Q: The target is phosphatidylserine decarboxylase from Pseudomonadota, with this sequence: MFNLIQNFLSDLLQRIVIKVSLIEINAIKNLLIRAFMKNYKIEIDDYPRKSHLDYKHFNDFFTREIDPSKRPIDDNHNSLISPVDGKIVEFGKIEEGRLFQIKGMHYKLYGLLDGNETLTQNYENGSYISIYLAPYNYHRVHAPIKGDLKLANMVPGEMYRVDQNALSNIENLYIKNQRLITEFNGSLSDCIMIMVAARNVASMTHKEINQNYEKGDEIGRFNLGSTVVVLLPNDVQAEWDHHVSIEKDVKMGEKIAQLSKIK

The starting minibinder is: DEEEEEKEAADLVKIIEALIDQFEDGKPKKKYTKVGQFSALLDKDEKTVYFRDEKKGKSLELKYEGPEDVFDIIFAIVFFVLNN

Folding the sequences together gives this model.
Amino acid sequence: MFNLIQNFLSDLLQRIVIKVSLIEINAIKNLLIRAFMKNYKIEIDDYPRKSHLDYKHFNDFFTREIDPSKRPIDDNHNSLISPVDGKIVEFGKIEEGRLFQIKGMHYKLYGLLDGNETLTQNYENGSYISIYLAPYNYHRVHAPIKGDLKLANMVPGEMYRVDQNALSNIENLYIKNQRLITEFNGSLSDCIMIMVAARNVASMTHKEINQNYEKGDEIGRFNLGSTVVVLLPNDVQAEWDHHVSIEKDVKMGEKIAQLSKIK
Amino acid sequence: DEEEEEKEAADLVKIIEALIDQFEDGKPKKKYTKVGQFSALLDKDEKTVYFRDEKKGKSLELKYEGPEDVFDIIFAIVFFVLNN
């Protein structure tokens, strides 16, 4: 009973946030955007639209385009780039289908992949990186490798927060939450990129499947705070860049690993 | 009417900005902040925001868990004012 009451109140608040984020009344949307910019000290120079006046509503601001010159794409053929701006939560080897949610707490790949046995077998000893997008970050999501976007499956679930407090207190958080599972097929490597929804995420969007995308092409976007998990298969080794470490910030397009085939 | 709507929006903006500042302030406040027809109180002990539209005689109570909820609270207040 208590969980049902709390879930109902959280769902109502989420719907309110979504509706308010789309309000086009100038006084209101300017208030929301200005207050957000003031509170989080947004690096406005990274964005073509520099004033709250340039946005039609808060959601337009939240999903704002970034200046491509501020996010150069690493062009090494075999590099993995960060698909997002954010903070690294965990990374490393997937050990017999186990990933760390945070230090000292892990979860199973089988659950994360919504019971997909074939994908689980292909990735259960691969590599992964989890990147948290704070509310103030840039929220568009980009192709981590060049390749064909073969799969985009929406998995229903909860909308828990995915910040550090939630990660420490909610077991199987990424498995419980709604998520969009995408698969890229590239020449050197495939990868799975999972967009994990969080509290206040209205929707996740993705580009058309069965099309080829260049490394760094926009693939999708979040409508408020999220996490991205990138998975690499068993037959690919990730040599993580020396700047990649837990709690470090990353920018979309920067190299996070060098990829090579095992054998 | 336009002039009155602009004043109401400006007063709403001002009281919400005061609430944001109170979330960052470490000291609890026990007195309502009043701006035009609106009044608000952040009770950090009860983790509750009390918001009133004195002209319409309507009020809103919002429980929160921490300062990270501030924008959820702001969005709820805006929705409340525009739908009442």

A: All structures and binding outcomes discussed here are computed predictions, not laboratory measurements.

Q: What does the binder mutation Glu17Lys do in the first round?

A: It ranks about the same, so the starting sequence remains the working design. Glu17, in the binder's first helix, only grazes target Leu31 and Arg34. Lysine puts a positive charge near that arginine, at no evident cost.

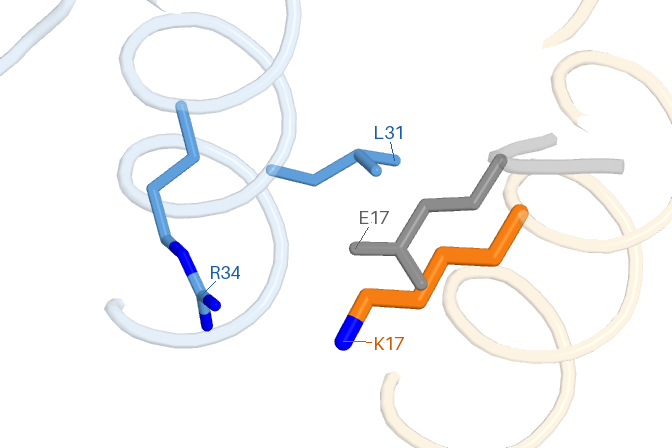
Glu17Lys is shown near target Leu31 and Arg34, with the old side chain gray, the new one orange and target residues blue. Each close-up shows one of several predicted models, with close polar atoms joined by dashes; some don't hold up in repeat predictions, and the text doesn't count them.

Q: What about Ile20Gln, in the same helix?

A: It is predicted to bind far better and joins the working design. Isoleucine hardly reaches target Ala35 and Asn39, whereas glutamine rests against Ala35 and hydrogen-bonds to its backbone. That bond, impossible for a hydrocarbon side chain, probably explains the gain, although contacts also shift around binder Phe71 and Val78.

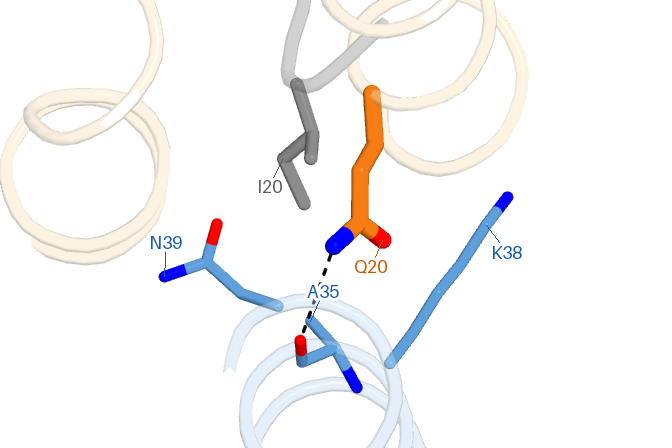
Ile20Gln appears with target Ala35, Lys38 and Asn39.

Q: How does Gln20Tyr + Lys63Phe fare?

A: The pair ranks far lower and is dropped. Tyrosine lies against target Lys38 and Asn39 and hydrogen-bonds to the latter, but gives up the bond to the Ala35 backbone. Binder position 63, on a strand, has no lasting target contact with either side chain. Losing glutamine is therefore the likelier cause, though the mutations are not tested separately.

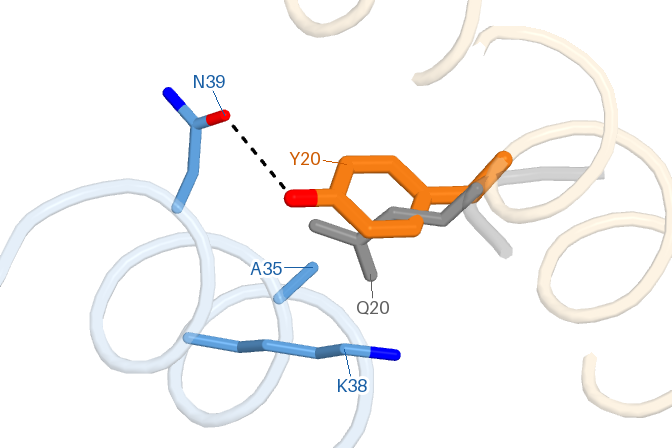
Gln20Tyr is drawn beside target Ala35, Lys38 and Asn39.

Q: And Glu24Ala, further along the first helix?

A: Predicted affinity is essentially unchanged, and Glu24 stays. Alanine removes the packing and salt bridge with target Lys38. Binder Asp21 also pairs with that lysine, which may make a second acidic partner dispensable.

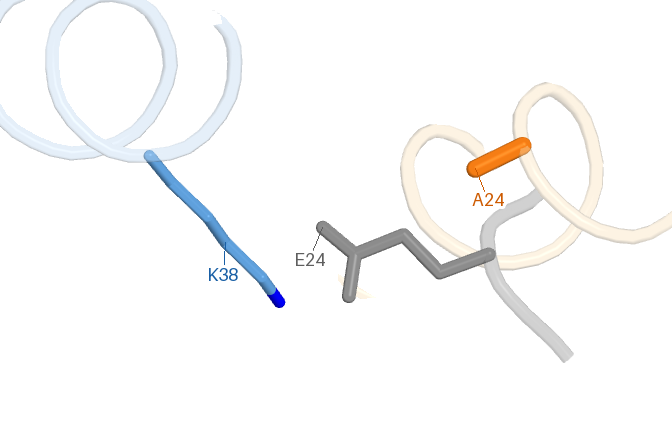
Glu24Ala is shown with target Lys38.

Q: What comes of Glu5Arg + Phe79Tyr?

A: This pair comes out ahead in the prediction, and both mutations are carried forward. Position 5, in the first helix, makes no persistent target contact before or after. In the second helix, Tyr79 touches target Ile16, Lys19 and Val20, just as phenylalanine does. The contacts do not explain the gain, and neither mutation can take sole credit.

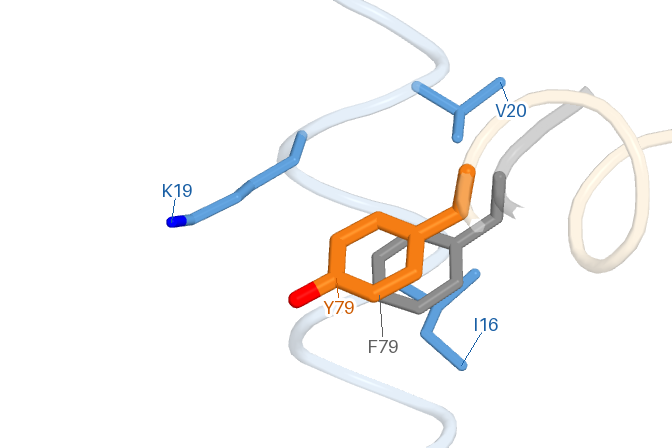
Phe79Tyr appears alongside target Ile16, Lys19 and Val20.

Q: What happens with Glu68Val, in the second helix?

A: Predicted affinity is far lower, so Glu68 remains. The glutamate only brushes target Arg161, and valine has no stable contact; binder Tyr79 also loses touch with target Lys19. These small changes hardly account for so large a drop. Longer-range attraction to the arginine, or valine's weaker tendency to form helices, might contribute.

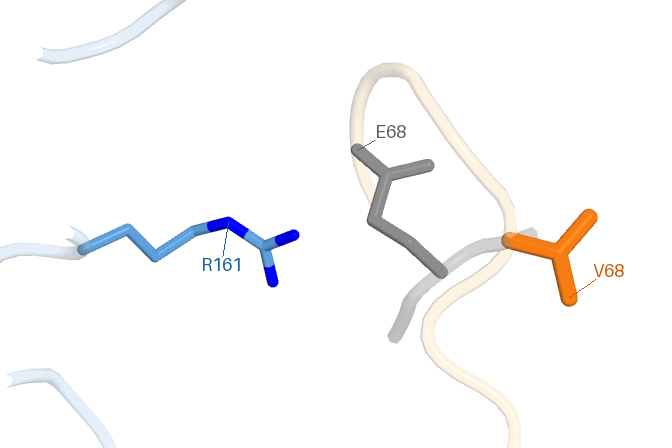
Glu68Val is drawn with target Arg161.

Q: How does the round with Phe71Tyr go?

A: It is predicted to bind worse and is set aside. Either ring at this second-helix position sits against target Ala35, Phe36, Asn39 and Tyr40, and tyrosine adds a hydrogen bond to the Ala35 backbone. Perhaps that bond does not repay the cost of stripping water from a hydroxyl in a largely nonpolar site.

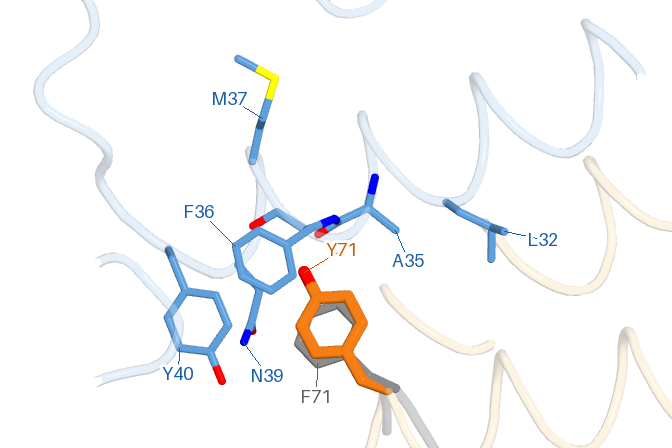
Phe71Tyr is shown among target Leu32, Ala35, Phe36, Met37, Asn39 and Tyr40.

Q: And Ile16Val, in the binder's first helix?

A: It ranks roughly level, and the working design keeps isoleucine. Valine is one carbon smaller but still reaches target Leu31, so either branched side chain seems adequate. Binder Leu82 loses its contact with target Ile23 without an apparent penalty.

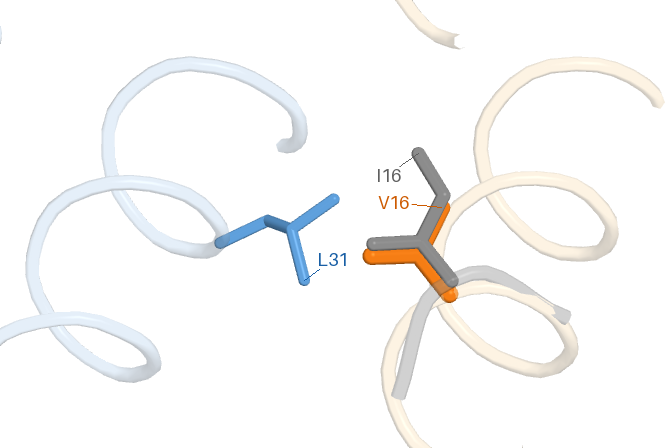
Ile16Val appears next to target Leu31.

Q: What is the result for Asp72Trp + Tyr79Met?

A: The pair comes out behind in the prediction and is not kept. Binder Asp72 forms salt bridges with target Arg161 and Arg199 and a hydrogen bond to Asn200. Tryptophan trades these for a hydrogen bond to target Tyr40 and contact with Leu224. Binder Met79 retains target Ile16 and Val20 but not Lys19, while binder Phe75 loses target Ser21 and Phe58. Removing the charge pairing is a plausible cause, though either mutation could contribute.

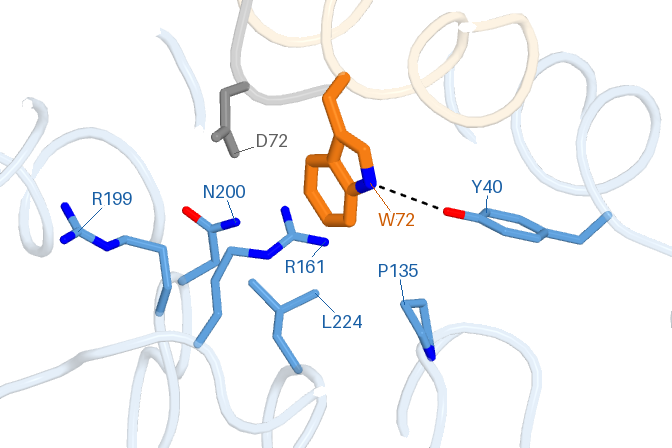
Asp72Trp is drawn with target Tyr40, Pro135, Arg161, Arg199, Asn200 and Leu224.

Q: Where does Phe71Ala + Ile74Val land?

A: It ranks far lower, leaving the working design as it is. Alanine abandons the ring's packing against target Ala35, Phe36 and Tyr40 and scarcely reaches Asn39. Binder position 74, on the same helix, only skims target Leu32 with either side chain. The space left empty at 71 probably matters more, although this round cannot separate the two.

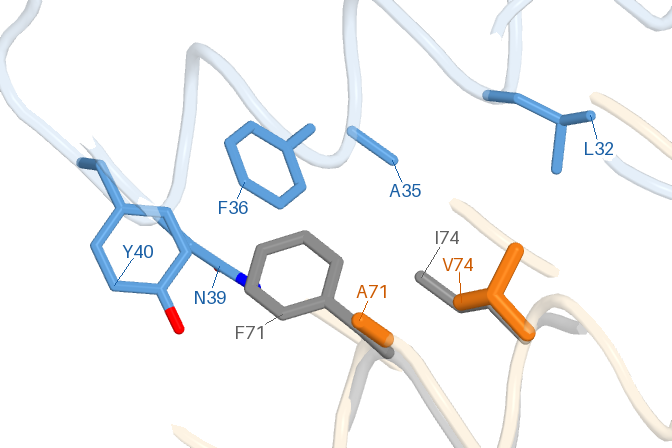
Phe71Ala + Ile74Val is shown with target Leu32, Ala35, Phe36, Asn39 and Tyr40.

Q: What does Phe71Met do?

A: Predicted affinity is higher, and Met71 enters the working design. Methionine keeps the contacts with target Ala35, Phe36 and Asn39, though not Tyr40. Its flexible, nonpolar chain may fit more comfortably than either rigid ring while filling space that alanine cannot.

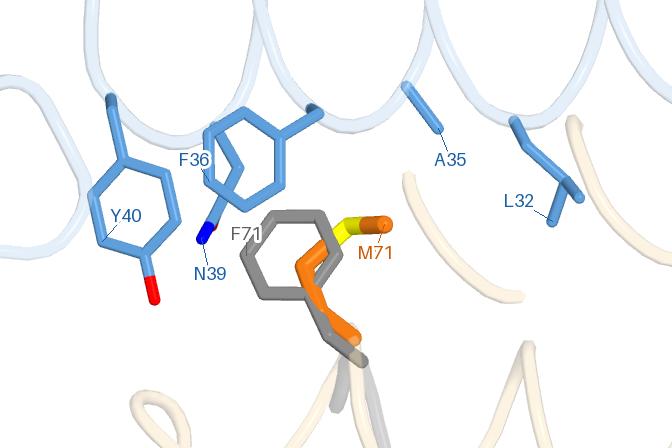
Phe71Met appears among target Leu32, Ala35, Phe36, Asn39 and Tyr40.

Q: How about Val78Ile + Leu82Phe, further along the second helix?

A: The prediction barely moves, and neither is adopted. Ile78 keeps valine's contact with target Val20 and adds Ile28 and Leu32. Phe82 meets target Ile25 and Ile28 in place of leucine's partner, Ile23. Touching more of this nonpolar surface brings no net benefit here.

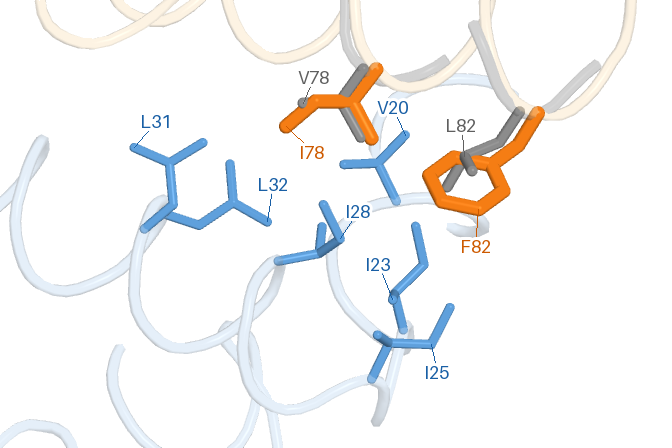
Val78Ile + Leu82Phe is drawn with target Val20, Ile23, Ile25, Ile28, Leu31 and Leu32.

Q: And Val13Glu + Leu82Phe?

A: The pair ranks about even with the working design and is not retained. Binder Val13 lies against target Ala27 and Leu31; glutamate keeps Leu31 and forms a salt bridge with Arg34. Phe82 again exchanges target Ile23 for Ile28. The binder shifts, gaining some first-helix packing, but its Glu17 and Glu24 lose their salt bridges to target Arg34 and Lys38, respectively. Gains and losses may cancel.

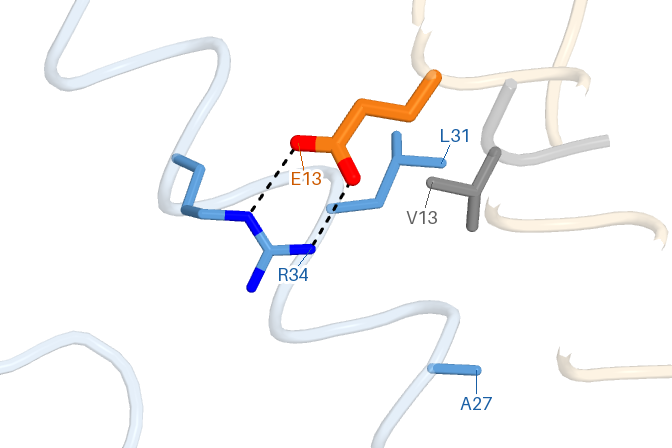
Val13Glu is shown near target Ala27, Leu31 and Arg34.

Q: What happens with Val78Phe?

A: It is predicted to bind far worse, so valine stays. The ring leaves target Val20 and lies against Ile28, Leu31 and Leu32 instead. Since the variant with isoleucine keeps Val20 and is tolerated, phenylalanine may be too bulky for the spot valine occupies.

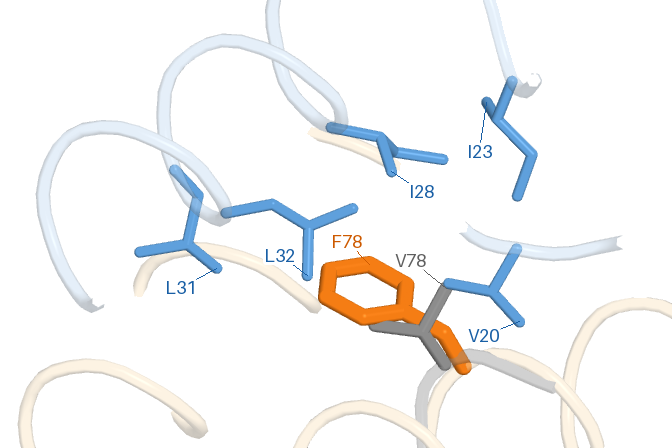
Val78Phe appears with target Val20, Ile23, Ile28, Leu31 and Leu32.

Q: Which design is best overall?

A: The one carrying Glu5Arg + Ile20Gln + Phe71Met + Phe79Tyr ranks far higher than the start, and its interface is predicted with confidence. Its sequence is: DEEEREKEAADLVKIIEALQDQFEDGKPKKKYTKVGQFSALLDKDEKTVYFRDEKKGKSLELKYEGPEDVMDIIFAIVYFVLNN

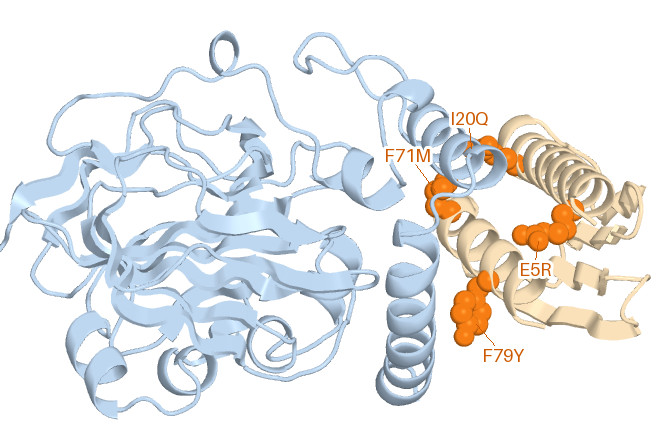
The final complex shows the target in pale blue, the binder in pale orange and the mutated side chains as orange spheres.

Q: What does this target want from a binder?

A: The predictions favor a nonpolar core against the target's helices. Binder Met71 meets target Ala35, Phe36 and Asn39, while binder Phe75, never varied here, spans target Val17, Val20, Ser21, Leu32 and Phe58. A compact branched residue at binder position 78 and an aromatic one at 79 cover target Val20, and aliphatic residues at binder positions 13 and 16 cover Leu31.

Around that core, they favor glutamine at binder position 20, bonded to the target's Ala35 backbone, and acidic residues at 68, 69 and 72, near the target's Arg161 and Arg199 patch. Binder positions 13, 16, 17, 24 and 82 appear tolerant of the changes tried.

The predictions argue against valine at 68, tyrosine at 71 and phenylalanine at 78. Paired mutations also cast doubt on tyrosine at 20, alanine at 71 and tryptophan at 72.